Student: The target is a Tox-REase-7 domain-containing protein from Skermanella stibiiresistens: MTVSLNKRFGDAFEAAALSAIRSVVKKTRSYSHALRRITYPDARTDTFLAEVKSGAEVTLTPQIAAQLSIAKEEGLLYYLVVNMQTQVAPEVLARISSHAPSGAEGVAKGMVVRFETSSGKFFRY

The starting design is an 87-residue minibinder: MRRIRRLIRKVLRMPNAGGLFSYFKRLSKGVEDPELSAFLRRARIIYARALAEAISSGVSKDEAADAADERVKEELKKLEEELEEEE

Predicted structure:
Amino acid sequence: MTVSLNKRFGDAFEAAALSAIRSVVKKTRSYSHALRRITYPDARTDTFLAEVKSGAEVTLTPQIAAQLSIAKEEGLLYYLVVNMQTQVAPEVLARISSHAPSGAEGVAKGMVVRFETSSGKFFRY
Amino acid sequence: MRRIRRLIRKVLRMPNAGGLFSYFKRLSKGVEDPELSAFLRRARIIYARALAEAISSGVSKDEAADAADERVKEELKKLEEELEEEE
């Protein structure tokens, strides 16, 4: 059931945040040239990558590092979606919050978002 | 540059109806000018970020789309002013 919960977090974010955009591709094989690593982000569109983590703590894993690298290489925003109780390591928060896709420097940065399963609502981290 | 500034001014006159992302995407079809193409992609990225921000504040999807249109216009107005100063 954990995989289903992560999909519901990603689907809820996609449905609520991106309905007007209409270009969502889930779990697309993605490759970081800089890190030489394959990863499968939970959601991917032509403007962003998103990853859902529902554990108690999120640290800078090779998976998250690769996704940030891909977002930089491909000019995409990066979102990390967590639950209401998840603690995101300061280094992860800093890297996501300072990430700006090429062509949007200074105007759009990555974002960590909380998802409340009981309400289906998102909140700022 | 003059083409992009004129496009921004047109966008600023449009009502906030939540359709700017689709508008920019439609305009980007068949565009061969790399500067215009990059601008239209930049505008879509700003919109996507504004939409995510608005939804993360708990408003409805329709309210978020209207807010995203307004936020995009604010950012494009700043860009238009910067382009004018460069001329």

How does it sit?

Tutor: All structures and outcomes here are computed, not measured. The binder's helix 3 does most of the work. Its I45, R49 and A52 cover a largely hydrophobic patch around target L77, Y79 and M111. At one end, binder R41 hydrogen bonds to target loops; at the other, binder E53 and S56 hold target R124. Helices 2 and 4 add flanking contacts.

Student: Are the binder changes S57→D and K61→I likely to make it stickier?

Tutor: No, likely less sticky. S57 only grazes target F122 and R124, while K61, in helix 4, rests against target S19. The variant cannot be placed reliably, so its contacts offer no explanation.

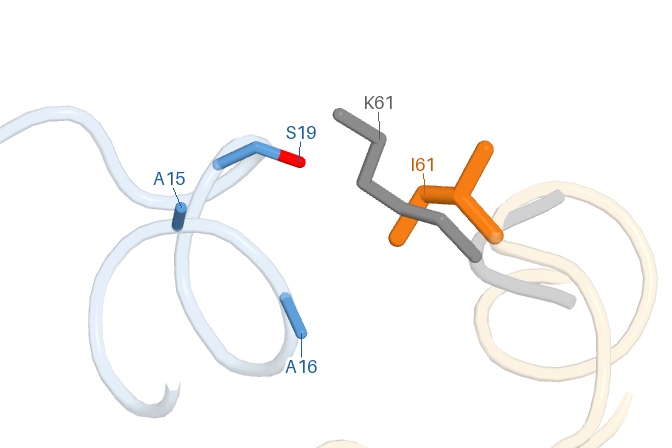
K61→I overlaid on the earlier pose near target A15, A16 and S19, with the old side chain gray, the new one orange and target residues blue. The close-ups each come from a single predicted structure, whose polar contacts are dashed; some don't hold up in repeat predictions, and the text doesn't count them.

Student: Is the variant with R44→D and I45→K predicted to bind weaker than the running best, or stronger?

Tutor: Much weaker, most likely, with no dependable pose. I45 nestles among target L77, P101 and A104, where lysine would bring charge into greasy surroundings. Aspartate at 44 could also repel target D46, which R44 brushes.

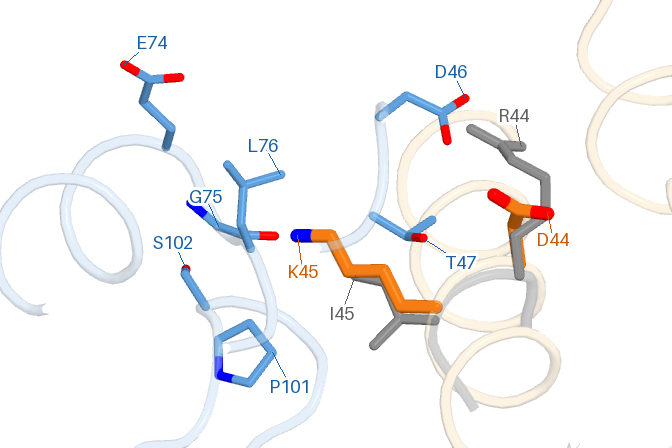
I45→K and R44→D overlaid on the earlier pose near target D46, T47 and P101.

Student: Any predicted binding penalty from R49→K, L51→E and E53→L?

Tutor: Yes, a large predicted penalty, and placement is uncertain. R49 lies across target L77, A108 and M111 and bonds to the K109 backbone, L51 touches target A17, and E53 pairs with target R124. Disturbing all three together leaves the cause open.

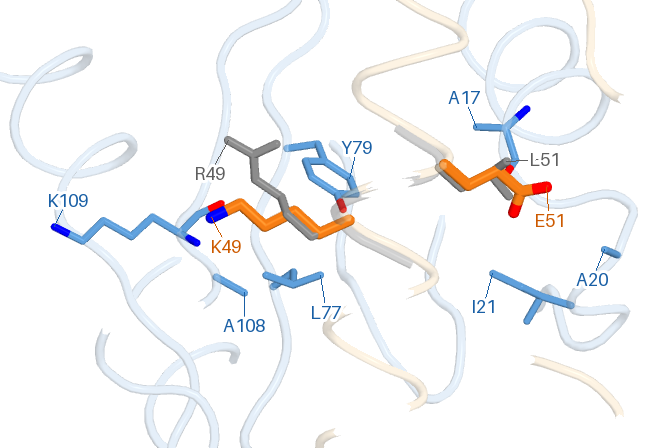
R49→K and L51→E overlaid on the earlier pose near target A17, L77, A108 and K109.

Student: True or false: with R44→K and E75→A, it is no longer expected to bind as well as the running best.

Tutor: True, it is predicted to bind less well. R44 merely skims target D46 and T47, and E75, in helix 4, skims target V107. No clear pose emerges, and such faint contacts don't explain the loss.

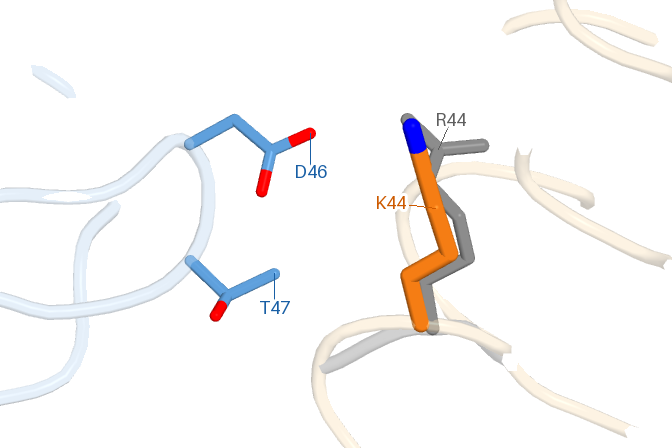
R44→K beside target D46 and T47.

Student: Do F21→L and R42→N confer improved recognition of the target in the model?

Tutor: No, predicted recognition worsens sharply. F21, in helix 2, leans on target I21 and T47, and R42 on target G103. Both replacements are smaller and may fall short, though the model settles on no arrangement to check.

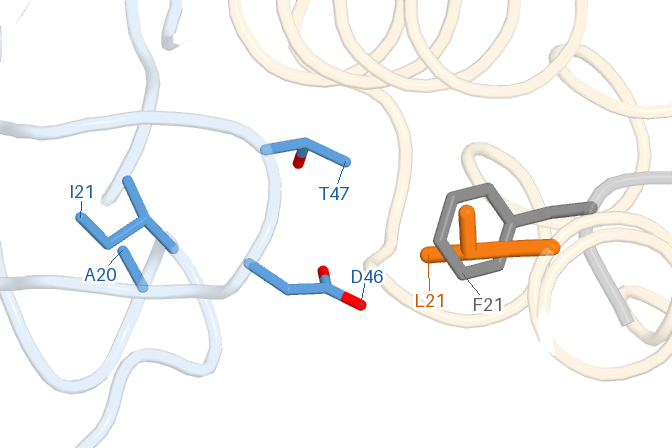
F21→L near target A20, I21, D46 and T47.

Student: Are R41→K and I46→W likely to make it stickier?

Tutor: No, likely far less sticky, again without a trustworthy pose. R41 bonds to the backbone of target D46 and G75, which lysine may bridge less readily. Tryptophan might also crowd target V107, where I46 sits.

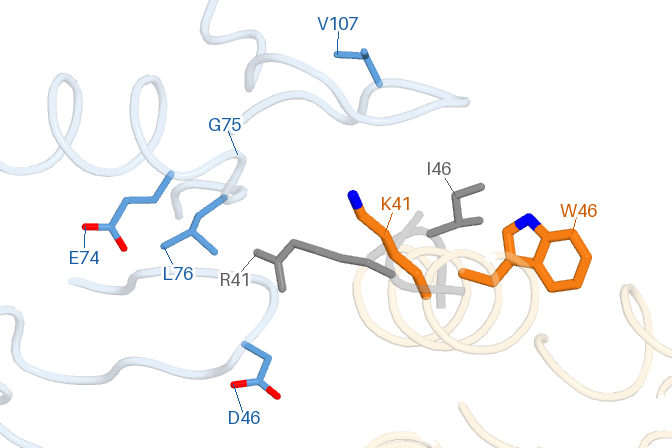
R41→K and I46→W near target D46, G75 and V107.

Student: With R49→H and S56→A, is it expected to bind weaker or stronger?

Tutor: Stronger, most likely, so this becomes the running best. Histidine keeps arginine's contacts and its bond to the target K109 backbone, and now also nestles against that residue. A56 retains the backbone bond to target R124, and binder E75 settles against target V107. Shedding charge beside a hydrophobic patch may help, as may alanine's preference for helices.

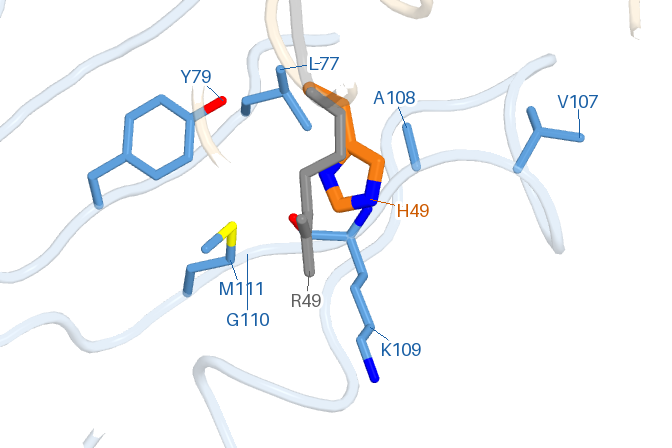
R49→H among target L77, A108, K109 and M111.

Student: Any computed penalty from A56→E and E75→L?

Tutor: Yes, a large one is predicted. E56 gains a salt bridge to target R124 and reaches target M111 and V113, but loses the backbone bond. The binder shifts, and its R41 releases target D46. L75 still meets target V107. A new salt bridge may not repay a disturbed seating.

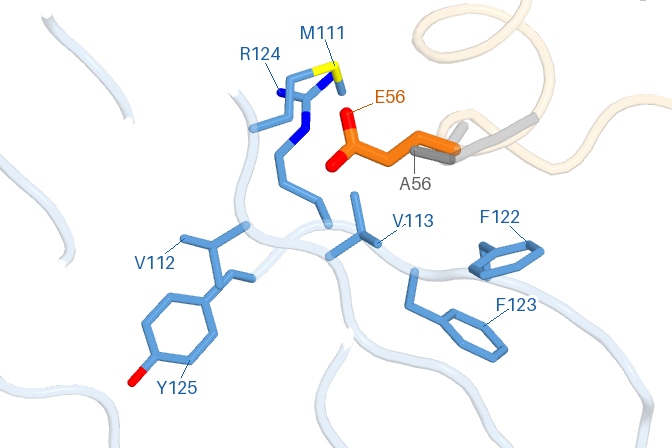
A56→E near target M111, V113 and R124.

Student: True or false: with H49→A and A52→M, it is no longer predicted to bind as well.

Tutor: False; it is predicted to bind better, and both changes carry forward. The binder moves somewhat. A49 keeps target L77 and A108 but gives up K109 and M111. Where A52 touched only target Y79, methionine also reaches target I21 and V113, plausibly filling hydrophobic space with its flexible chain.

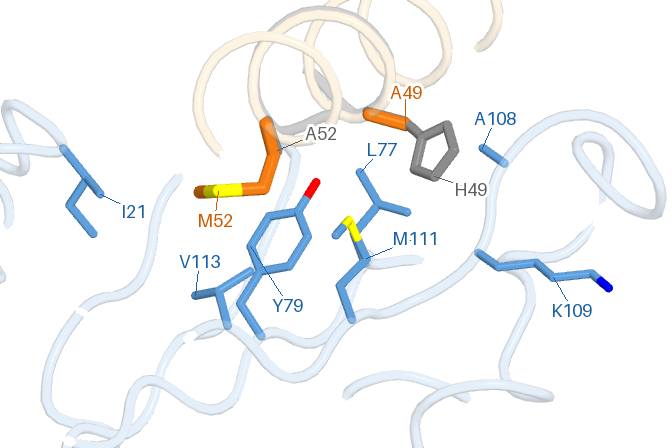
H49→A and A52→M among target I21, L77, Y79, A108 and V113.

Student: Do R41→P and A49→W improve modelled recognition?

Tutor: No, modelled recognition gets much worse. R41's bonds to the backbone of target D46, E74 and G75 vanish; proline cannot donate them and tends to disrupt helices. W49 spreads over target L77, Y79 and K109 through M111, but binder R42, I46 and E53 lose their contacts. Either proline or the added bulk could be responsible.

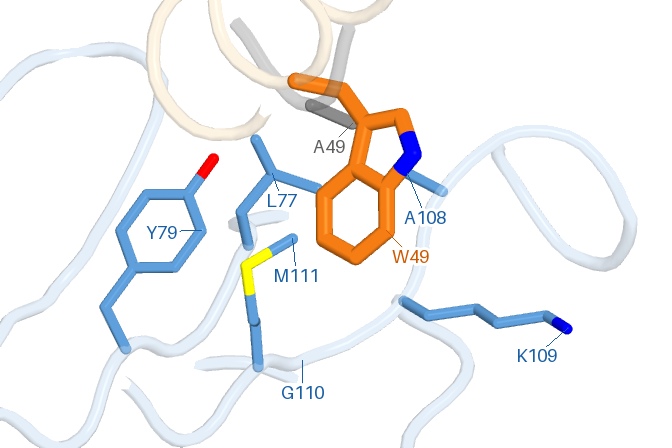
A49→W near target L77, Y79, K109 and M111.

Student: Are K25→R, I55→L and K61→W likely to make it stickier?

Tutor: Yes, likely stickier, and all three are kept. K61 now sits near target R22, positive against positive, whereas tryptophan lies against it, as aromatic rings often do with arginine. L55 keeps the contact with target F122, and R25 loses a faint one with target D46. Binder G58, in the loop after helix 3, gains hydrogen bonds to target K121 and F122. Relieved repulsion is plausible, but isoleucine also removed that charge in the unsuccessful first step, and no change is isolated.

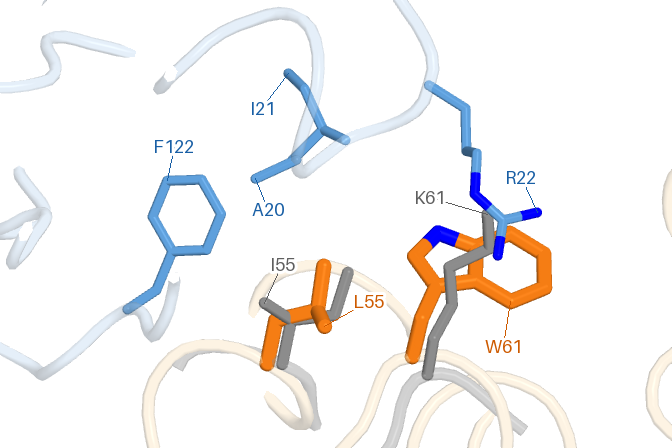
K61→W and I55→L near target R22 and F122.

Student: Is the variant with R42→N and G58→D predicted to bind weaker or stronger?

Tutor: Weaker, most likely. N42 loses arginine's bond to the target G103 backbone. D58 trades glycine's backbone bonds for a salt bridge with target K121, while binder L55 and A56 let go of target F122 and R124. Glycine's flexibility may be what lets this loop fit the target strand.

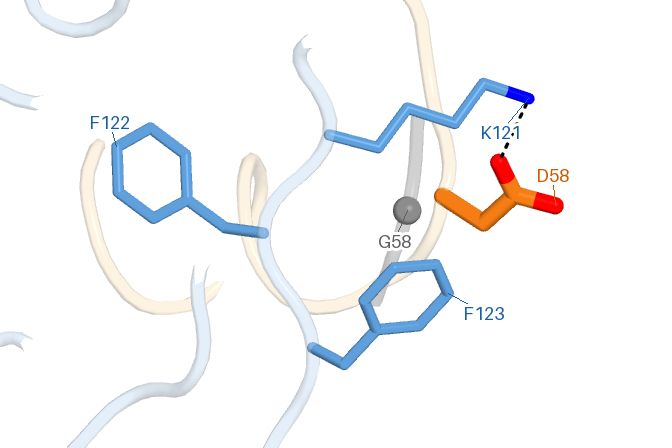
G58→D beside target K121, F122 and F123.

Student: Any expected penalty from I45→R, A49→S and E53→A?

Tutor: Yes, a large predicted penalty, with the binder docked differently. Position 45 leaves target T47, L77 and P101 for V107. Position 49 leaves target L77 and A108, and 53 leaves target M111. As with lysine earlier, charge at 45 probably suits this patch poorly.

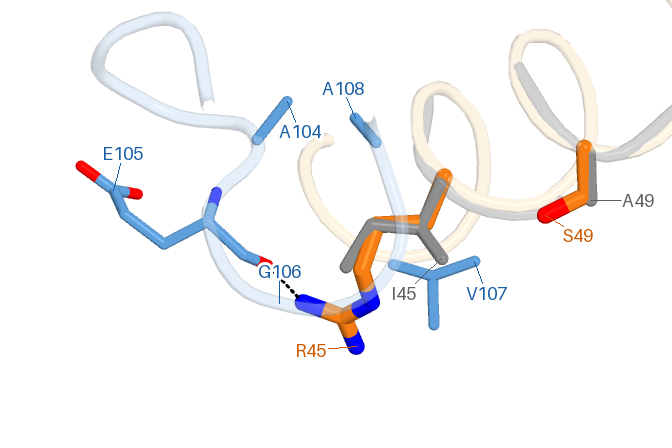
I45→R and A49→S near target A104, V107 and A108, with the old binder overlaid on the new pose.

Student: True or false: with A49→H and E75→L, it is no longer expected to bind as well.

Tutor: False; it is predicted to bind about as well, and the running best stays. Histidine regains target K109 and M111, and leucine keeps target V107. Unless the changes cancel, both are tolerated, which points toward M52 for the earlier gain and E56 for the earlier loss.

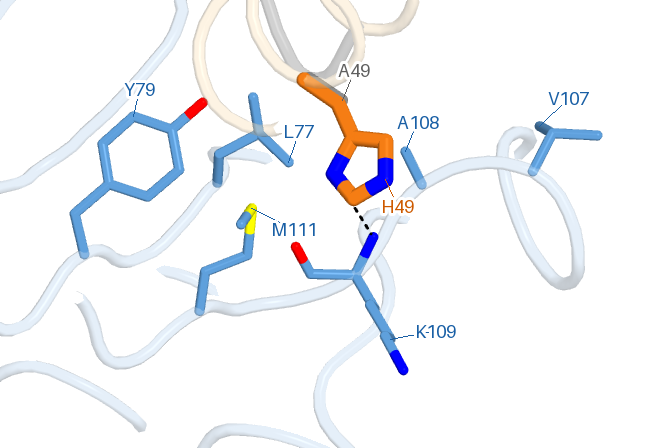
A49→H among target L77, A108, K109 and M111.

Student: Do A56→K and E75→Q improve predicted recognition?

Tutor: No, computed recognition falls steeply. K56 loses the backbone bond to target R124 and puts a positive charge beside it. Q75 drifts off target V107, binder M52 off target I21, and binder E53 off target M111. Since glutamate also fared poorly at 56, size may matter beyond charge.

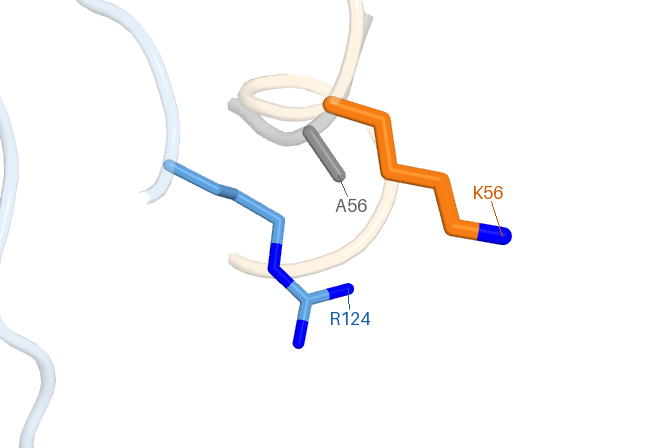
A56→K beside target R124, with the old binder overlaid on the new pose.

Student: Are E53→V, A56→M and S57→N likely to make it stickier?

Tutor: No, likely much less sticky. V53 still touches target M111, and N57 loses serine's light contacts. M56 reaches target M111, V113 and F123, yet the backbone bond to target R124 goes, along with binder G58's bonds and M52's contact with target I21. A long side chain here seems to pry the backbones apart.

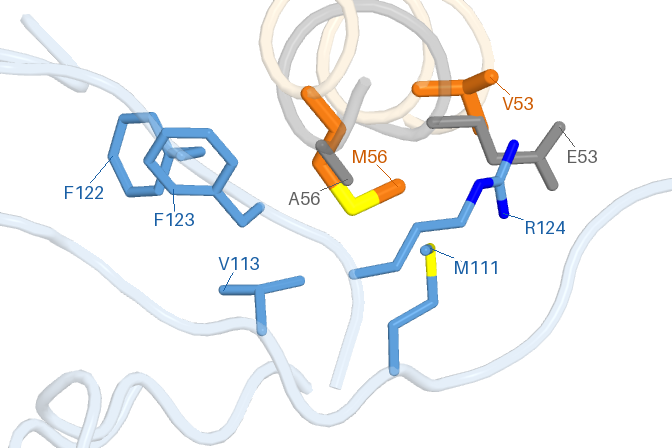
A56→M and E53→V near target M111, V113, F123 and R124.

Student: With R42→S, A49→L and L55→I, is it expected to bind weaker or stronger?

Tutor: Much weaker, most likely. S42 loses target G103, L49 keeps target L77 but not A108, and I55 stays on target F122. The binder slides, giving its M52 new contacts but pulling its I45 away from target T47, L77 and P101. That displacement may be the cost, whichever change causes it.

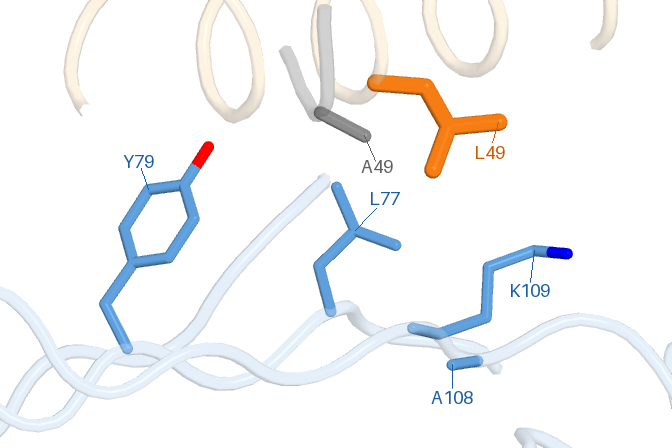
A49→L near target L77, Y79, A108 and K109.

Student: Which design is best overall?

Tutor: The one carrying K25→R, R49→A, A52→M, I55→L, S56→A and K61→W, confidently placed and predicted to bind far better than the start: MRRIRRLIRKVLRMPNAGGLFSYFRRLSKGVEDPELSAFLRRARIIYAAALMEALASGVSWDEAADAADERVKEELKKLEEELEEEE

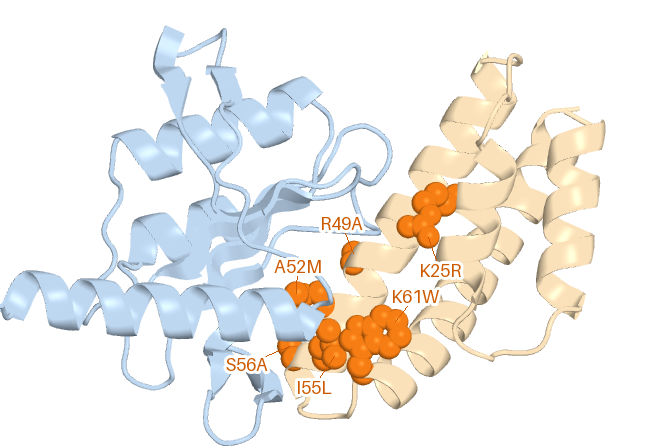
The final complex, with the target pale blue, the binder pale orange and side chains differing from the start as orange spheres.

Student: So what does this target want from a binder?

Tutor: The predictions favor a helix with a hydrophobic center: isoleucine at 45 against target L77 and P101, alanine or histidine at 49, and methionine at 52 among target I21, Y79, M111 and V113. At one end, they favor arginines at 41 and 42 bonding to target loop backbones, with R44 paired to target D46. At the other, they favor leucine at 55 on target F122, a small residue at 56 and glycine at 58 for backbone bonds to target R124 and F122, and tryptophan at 61 against target R22.

They disfavor charge at 45, tryptophan or leucine at 49, long side chains at 56, and replacing those arginines. Every step combined changes, so each preference is an inference, but extra side-chain contacts repeatedly fail to make up for lost backbone bonds.